Q: The target is a DUF2087 domain-containing protein from Actinomycetes, and its site mixes acidic side chains, hydrophobic patches and exposed backbone. How can an 82-residue minibinder cover the greasy parts while satisfying the polar groups beside them?

The target sequence is: MTSDKDFKKLVRARMLQTGENYTTARAALRADSAAAAAFWDKTVATFLRDDRLPHLPAKRRARVVVLIELLDLFNPGVVYSEREVSQLLAQVHDDFASLRRELVDYGLLQRADGHYQVAAQFPTPGPAVAPEIPRGAAQRFTEVTRG

The starting binder is: SLASIPPGSPRYREVRDRMEIKAKADLEKAKALLAAGDKKNLPQIKIILNSIVAFLQESEEVRAEYLQIYSIAIFRFRRRAR

Predicted structure:
Amino acid sequence: MTSDKDFKKLVRARMLQTGENYTTARAALRADSAAAAAFWDKTVATFLRDDRLPHLPAKRRARVVVLIELLDLFNPGVVYSEREVSQLLAQVHDDFASLRRELVDYGLLQRADGHYQVAAQFPTPGPAVAPEIPRGAAQRFTEVTRG
Amino acid sequence: SLASIPPGSPRYREVRDRMEIKAKADLEKAKALLAAGDKKNLPQIKIILNSIVAFLQESEEVRAEYLQIYSIAIFRFRRRAR
């Protein structure tokens, strides 16, 4: 969550970049934050129905949203076997093996020697992936994995 | 802590057995809080469950029940809080 001091820094940085006055830059940043939140909420409402994920989103930006939201199935302090991960994911999605692979591929679950654990921090996206990461993903990852 | 006790000693079994009794009691407490249906209990349920984590490798029975209770609590309270 952005503090008031941090938010003012973002507004002034935008002013420098765009030439907007403070009021205009502030309104634009608030609109951007609201749009990002609306995208997140709409994606969750669309794809996570009745505590299930009937279909994994085809578009990467939406897929990252649902994958992060599913991390609350896991306790970050627990190291899981593959069977245990699969049993948890099967409660929400029929193709749990594919869902497990996606969680590992995006670095949200860490896999070593047949065991799985929630990543300690949101993974830094590579250049090819970075444009497809929804705004606020790192913050939401922290919120979901703290409980 | 079991980590400081030789695994083959009588003390190891004694401490492990006491930890298992406590873990099972804690699981019953977490289940009771879950059954009460008050979503405000979710933080306390998580505190109780986290206190058991270090013991999960010592008992498959405790581990299985832990995972079930954790999953039910998340599905019942976090997703329905909207």
């Amino acid at each position: 969550m952005t503090s008031d001091k941090d938010f003012k820094k973002l507004v002034r940085a935008r002013m420098l970049q765009t030439g907007e006055n403070y009021t205009t830059a502030r309104a634009a940043l608030r609109a951007d934050s609201a749009a990002a939140a609306a995208f997140w909420d709409k994606t969750v409402a669309t794809f996570l129905r009745d505590d299930r994920l009937p279909h994994l989103p085809a578009k990467r930006r939406a897929r990252v949203v649902v994958l992060i939201e599913l991390l609350d199935l896991f306790n970050p302090g627990v190291v899981y076997s593959e069977r245990e991960v699969s049993q948890l994911l099967a409660q929400v999605h029929d193709d749990f093996a594919s869902l497990r692979r996606e969680l590992v591929d995006y670095g949200l679950l860490q896999r070593a020697d047949g065991h799985y654990q929630v990543a300690a921090q949101f993974p830094t996206p590579g250049p090819a992936v970075a444009p497809e990461i929804p705004r606020g993903a790192a913050q939401r990852f922290t919120e979901v994995t703290r409980g | 802590s079991l980590a400081s006790i030789p695994p083959g000693s009588p003390r190891y079994r004694e401490v492990r057995d006491r930890m298992e009794i406590k873990a099972k009691a804690d699981l019953e407490k977490a289940k009771a809080l879950l059954a009460a249906g008050d979503k405000k209990n979710l933080p306390q349920i998580k505190i109780i469950l986290n206190s058991i984590v270090a013991f999960l490798q010592e008992s498959e029975e405790v581990r299985a029940e832990y995972l079930q209770i954790y999953s039910i609590a998340i599905f019942r309270f976090r997703r329905r809080a909207r």

A: Each mutant tests that balance against the working design, the best binder so far. The structures are model-generated, and the binding effects are predicted from them rather than measured.

Q: How does R79→L, in the binder's third helix, compare with the starting design?

A: R79 hydrogen-bonds to the target's E69 backbone and forms a salt bridge with its D72. The mutant probably matches the start and is not kept. Leucine rests against target D51, while binder R82 gains a salt bridge to target D41, which may offset the lost bonds.

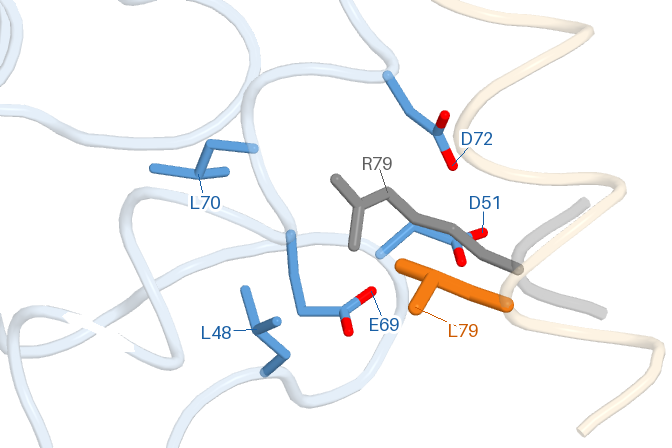
R79→L near target D51, E69 and D72, with the old side chain gray, the new one orange and target residues blue. The close-ups each come from a single predicted structure, whose polar contacts are dashed; the text goes by what most predictions agree on, which may be fewer bonds.

Q: Will L67→I, on the same helix, let the binder engage more strongly?

A: L67 lies against target Y80 and E84. Yes, binding is predicted to be stronger, and the mutation is kept. Isoleucine retains both contacts and adds target L88, so its branching may fit this patch better.

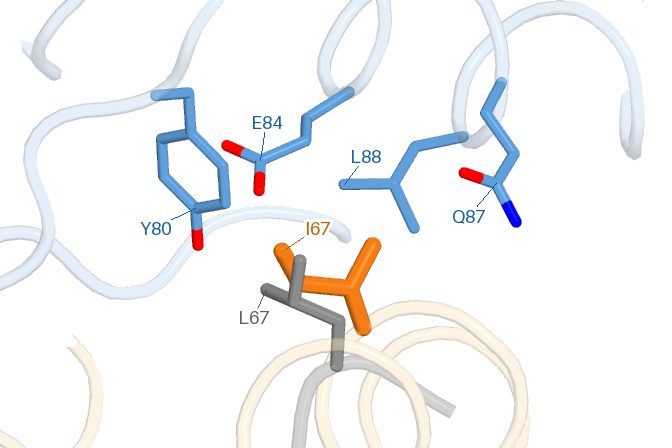
L67→I beside target Y80, E84 and L88.

Q: Would R63→W, R76→S, R78→L and R79→H make binding worse or better?

A: These third-helix arginines meet the target's acids: R63 pairs with E84, R76 touches D51, R78 pairs with D72, and R79 with E69 and D72. Far worse, by prediction. The replacements still touch the target, but those salt bridges vanish. Removing so much positive charge plausibly hurts on an acidic surface.

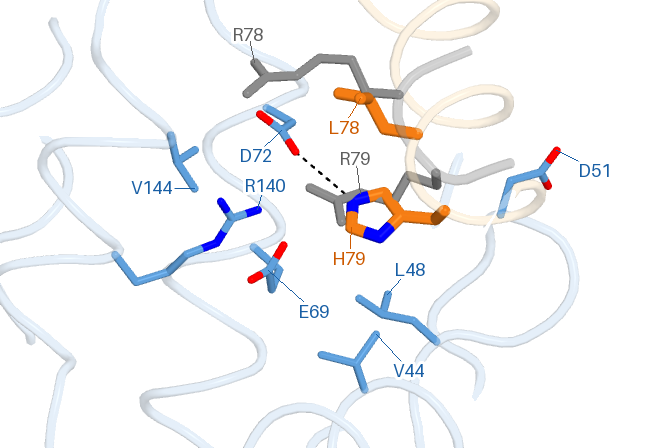
R79→H and R78→L near target E69, D72 and R140.

Q: How do V53→I, R63→M and I72→S affect the binder?

A: V53, on the second helix, touches target G77 and V78. R63 bonds to target E84 and the V79 backbone, and I72 touches target Q91. This mutant probably outperforms the working design, and replaces it. In a shifted pose, I53 meets target V78, M63 lies across target V78, Y80 and E84, and S72 has no stable partner. Better hydrophobic coverage around V78 may contribute.

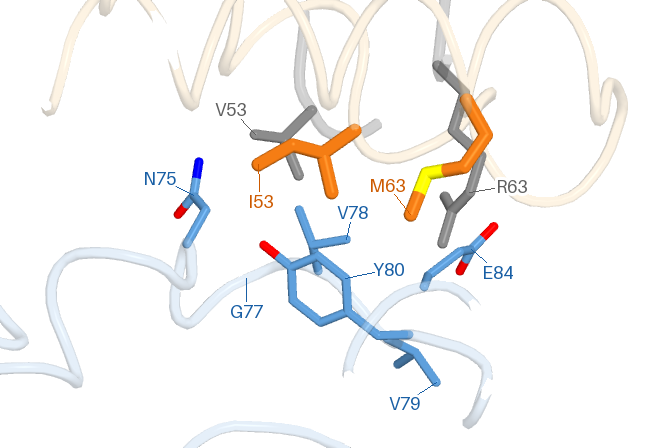
R63→M and V53→I near target V78, Y80 and E84.

Q: Will reverting M63→R alone strengthen binding?

A: M63 covers target V78, Y80 and E84. No, predicted binding is weaker, so methionine stays. Arginine recovers its earlier bonds, but the pose moves and binder Y70 loses hydrogen bonds to the target's D72 and F74 backbone. In this setting, the salt bridge apparently fails to repay the losses.

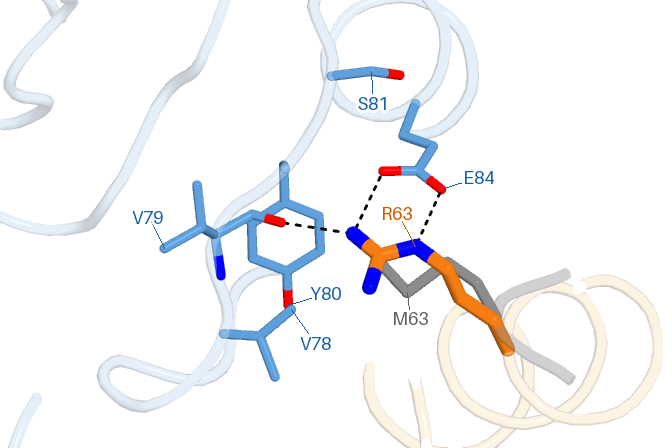
M63→R beside target V79, Y80 and E84.

Q: Would M63→R be worse or better combined with I53→V, S72→I and I74→T?

A: M63 has the same partners, I53 touches target V78, S72 has no stable contact, and I74 touches target D72. Neither, the prediction says, so the working design stands. R63 regains its bonds, V53 keeps target V78, I72 remains free, and T74 hydrogen-bonds to the target's D72 backbone. Only T74 separates this mutant from the previous working design, which hints that threonine helps.

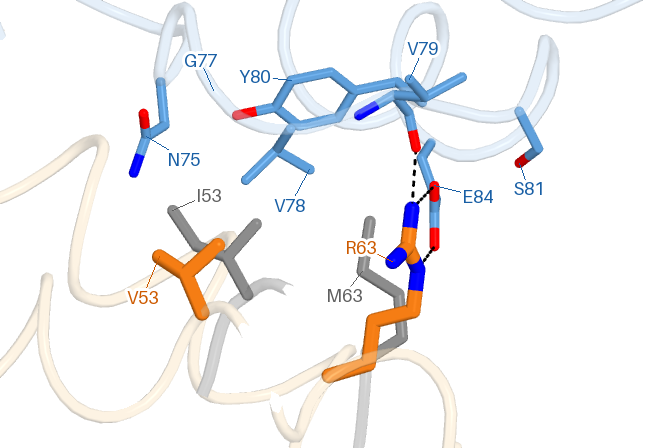
M63→R and I53→V near target V78, V79 and E84.

Q: How does I67→K compare with the working design?

A: I67 sits among target Y80, E84 and L88. The mutant probably underperforms by a wide margin, and no reliable bound arrangement emerges. Burying a charge against tyrosine and leucine is likely costly, even with a glutamate nearby.

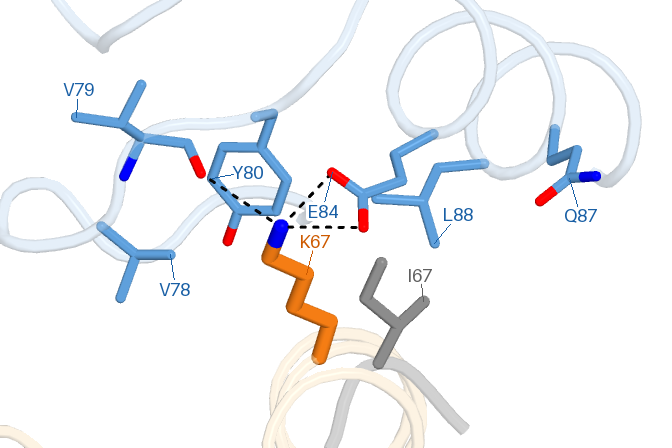
I67→K beside target Y80, E84 and L88.

Q: Will M63→Y, S71→M and R80→L tighten binding?

A: M63 spans target V78, Y80 and E84, S71 hydrogen-bonds to target Q91, and the binder's loop residue R80 pairs with target E69. No, binding is expected to be much weaker. Y63 bonds to target E84 and the V79 backbone, while L80 finds no lasting partner. M71 reaches target E84, Q87 and L88 as binder I67 loses L88, so crowding may be part of the problem.

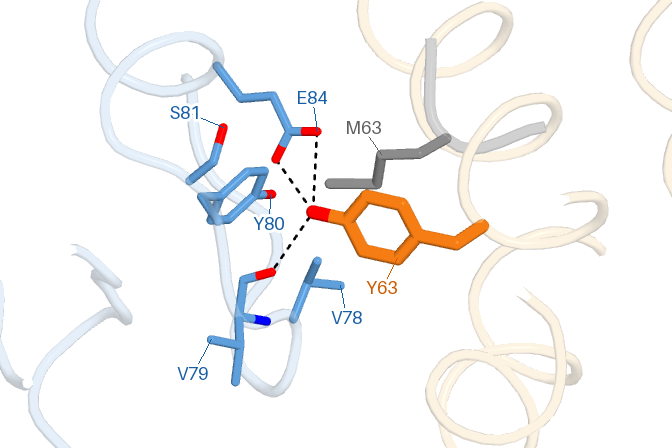
M63→Y beside target V79, Y80 and E84.

Q: Would K46→H, Y66→T, Y70→K and R79→D hurt or help?

A: K46, on the second helix, grazes target G147. Y66 meets target N75 and V78, Y70 lies along target D72 through N75, and R79 currently has no stable partner. They are predicted to hurt greatly, leaving the placement uncertain. Losing both aromatic rings may remove the binder's support against that target loop.

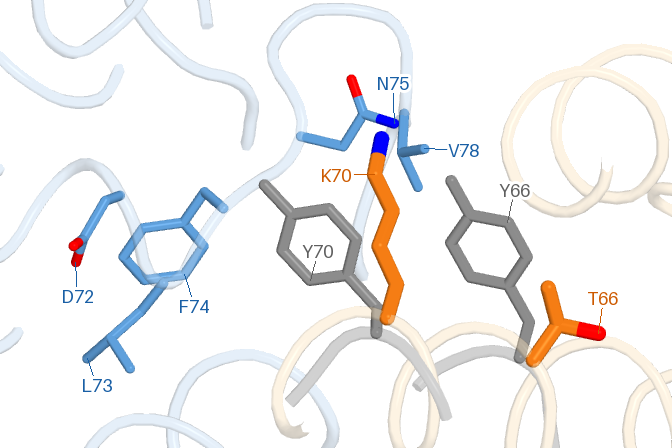
Y70→K and Y66→T, laid onto the working design's pose, near target F74, N75 and V78.

Q: How does the binder fare with K46→R, I67→H and R79→E?

A: K46 skims target G147, I67 contacts target Y80, E84 and L88, and R79 is unengaged. This mutant probably falls far below the working design, with no trustworthy pose. A polar ring at 67 is one suspect, and a new negative charge near target acids is another.

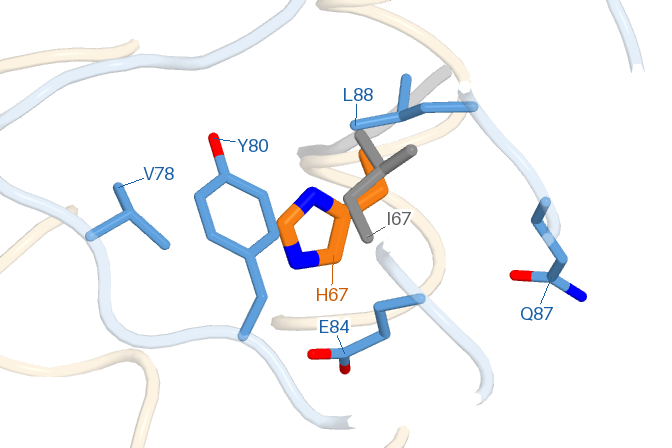
I67→H beside target Y80, E84 and L88.

Q: Will I53→E, I67→R, S71→R and R80→F give a stronger grip?

A: The isoleucines cover the target's V78 and its Y80 and L88 patch. S71 bonds to target Q91, and R80 to target E69. No, the predicted grip is far weaker, and the binder finds no clear position. Charging two hydrophobic contacts could explain that, consistent with lysine at 67.

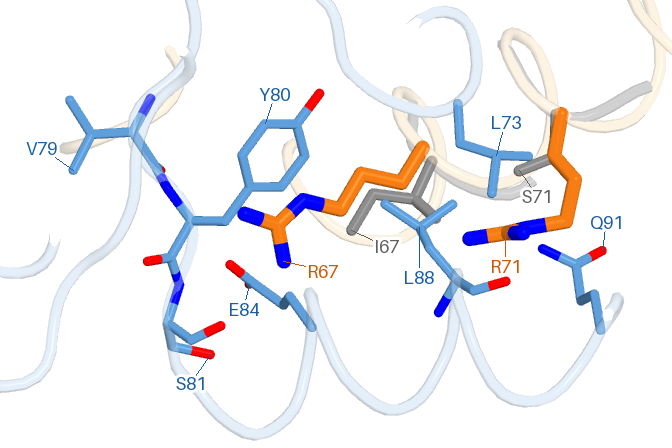
S71→R and I67→R, laid onto the working design's pose, near target Y80, L88 and Q91.

Q: Would M63→R, Y66→F, I74→T and R78→G make binding worse or better?

A: M63 covers target V78, Y80 and E84, and Y66 hydrogen-bonds to target N75 while touching V78. I74 touches target D72, and R78 pairs with target D51 and D72. Better, by prediction, and all four are carried forward. The pose shifts: R63 bonds to target E84 and the V79 backbone, F66 rests on target N75 and V78, T74 bonds to the target's D72 backbone, and G78 has no lasting contact. Binder Q68 also gains a hydrogen bond to target Q91. Since M63→R alone is unfavorable, its companions likely supply the advantage, though their shares are unresolved.

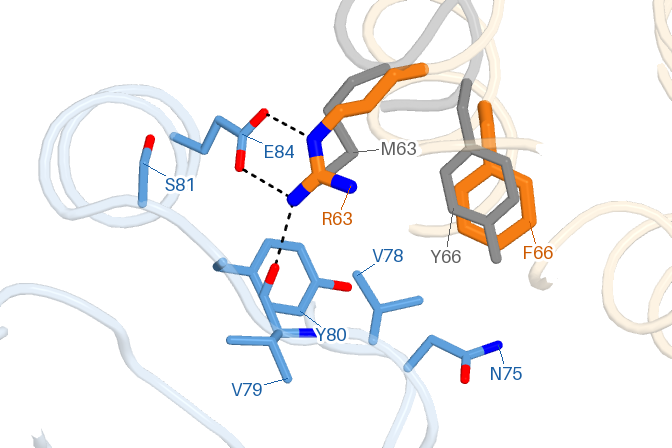
M63→R and Y66→F near target N75, V78, V79 and E84.

Q: How do R63→F, F66→G, Y70→F and R79→Y compare with that design?

A: R63 holds target V79 and E84, F66 covers target N75 and V78, Y70 meets target F74 and N75, and R79 now pairs with target E69 and D72. The mutant probably does far worse, and its pose is unresolved. Removing two charged anchors and a ring may be too much, and glycine could also loosen the helix.

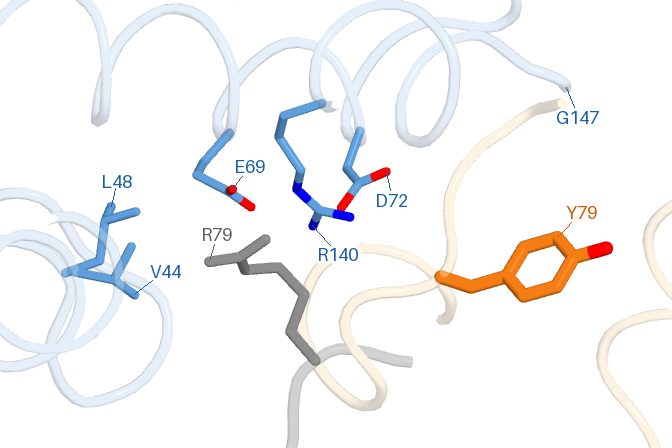
R79→Y, laid onto the working design's pose, near target E69, D72 and R140.

Q: Will Q68→L, T74→F and F75→K strengthen the interaction?

A: Q68 bonds to target Q91, T74 bonds to the target's D72 backbone, and F75 nestles among target D51, L70, D72, L73 and V92. No, the modelled interaction is much weaker. L68 loses its partner, the binder's new F74 only brushes target D72, and K75 keeps just target D51 and L73. Lost hydrogen bonds and a charge in a partly greasy pocket may both matter.

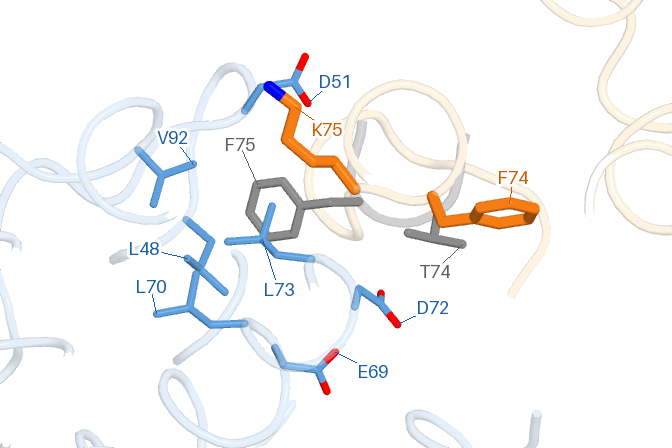
F75→K and T74→F near target D51, D72, L73 and V92.

Q: Would R63→Q, I67→L, S71→V and R76→K be worse or better?

A: R63 bonds to target V79 and E84, I67 contacts target Y80, E84 and L88, S71 touches target L73, and R76 meets target D51 and Q91. The computed result is far worse, with no dependable pose to explain it. Modest changes may add up, as glutamine cannot form a salt bridge and leucine undoes an earlier gain.

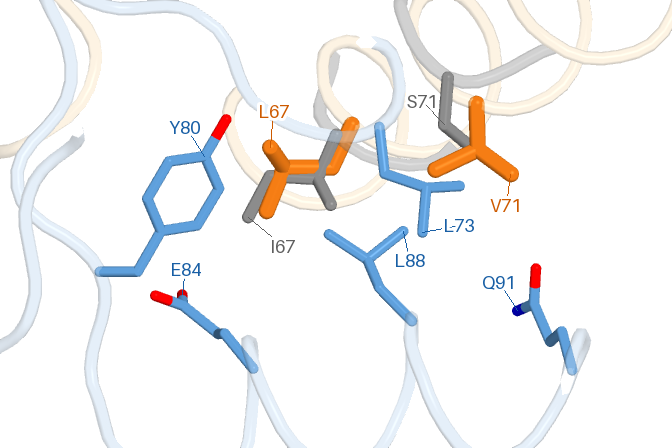
I67→L and S71→V, laid onto the working design's pose, near target L73, Y80 and L88.

Q: What is the effect of F66→Q, T74→G and R76→H?

A: F66 covers target N75 and V78, T74 holds target D72, and R76 touches target D51 and bonds to Q91. The mutant probably trails the working design badly. H76 hydrogen-bonds to target D51, but Q66 and G74 hardly reach the target. As the pose shifts, binder N50 loses its bond to target N75 and binder I53 leaves target V78, suggesting that the disruption spreads to the second helix.

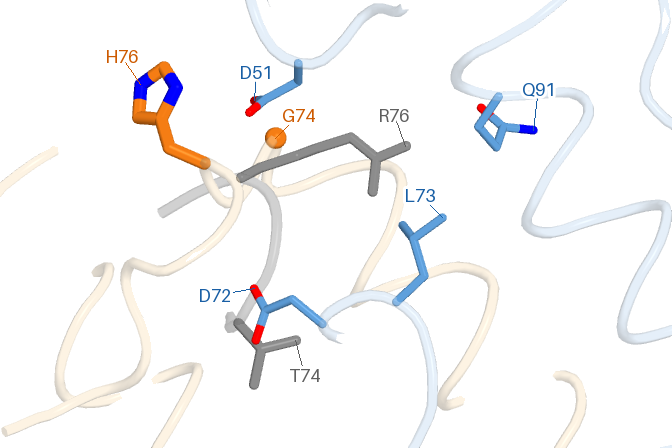
R76→H and T74→G near target D51, D72 and Q91.

Q: Will F75→I alone let the binder engage more strongly?

A: F75 contacts target D51, L70, D72, L73 and V92. No, predicted binding is about as strong, and phenylalanine stays. Isoleucine keeps only target D51 and L73. The contacts do not explain the tie, though a smaller hydrophobic group may suffice.

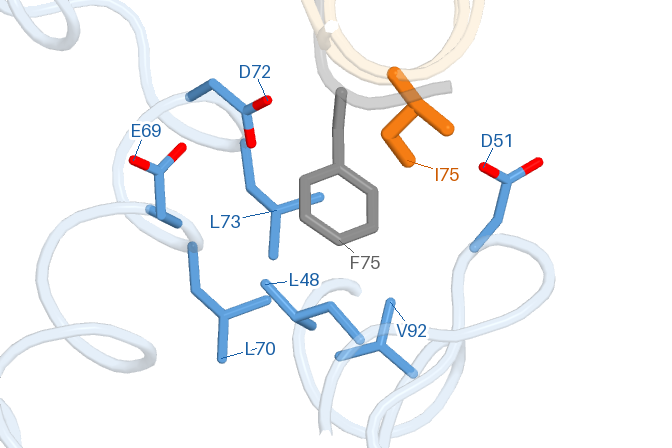
F75→I among target D51, L70, L73 and V92.

Q: Would I53→S, R63→P and Y70→L worsen or improve binding?

A: I53 touches target V78, R63 bonds to target V79 and E84, and Y70 rests on target F74 and N75. They are expected to worsen it greatly, and no convincing pose appears. Serine offers less hydrophobic surface, leucine lacks the ring, and proline cannot make arginine's bonds and may distort the helix.

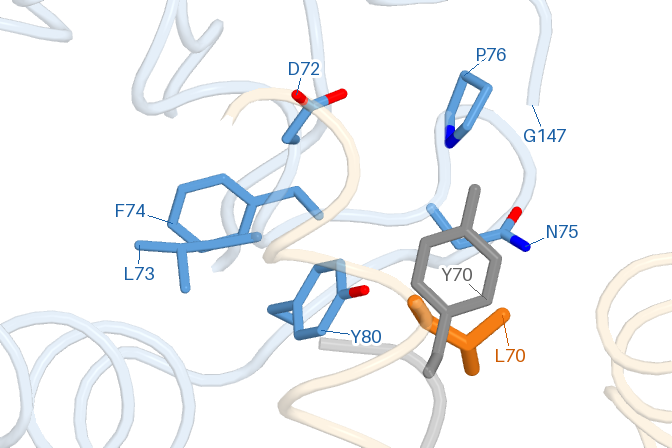
Y70→L, laid onto the working design's pose, near target L73, F74 and N75.

Q: Which design comes out best overall?

A: The one carrying V53→I, Y66→F, L67→I, I72→S, I74→T and R78→G, with arginine restored at 63. It is predicted to bind far better than the start.

Its sequence is: SLASIPPGSPRYREVRDRMEIKAKADLEKAKALLAAGDKKNLPQIKIILNSIIAFLQESEEVRAEFIQIYSSATFRFGRRAR

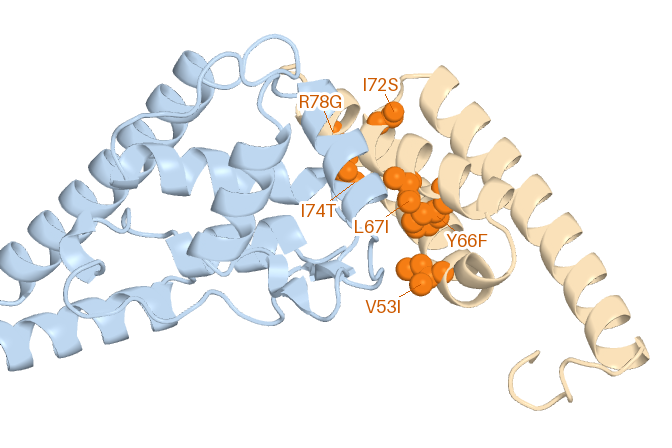
The final complex, with the target pale blue, the binder pale orange and side chains that differ from the start as orange spheres.

Q: What does this target want from a binder?

A: The predictions favor a hydrophobic face on the third helix, bordered by polar bonds. The clearest preference is isoleucine at binder 67, against target Y80 and L88. Binder 75 accepts phenylalanine or isoleucine against target L73. Evidence from combined mutations also supports rings at binder 66 and 70 and a branched hydrophobic residue at 53, covering the target loop from F74 to V78.

Around that face, the favored design bonds T74 to the target's D72 backbone, N50 to target N75 and Q68 to target Q91. Arginines at binder 63, 76 and 79 face target acids, although methionine can serve at 63, and the salt bridges from 78 or 79 are dispensable in some settings. The predictions disfavor charged or polar residues on the hydrophobic face, especially at 67, along with combinations that enlarge 71, remove the rings at 66 or 70, or strip several arginines at once.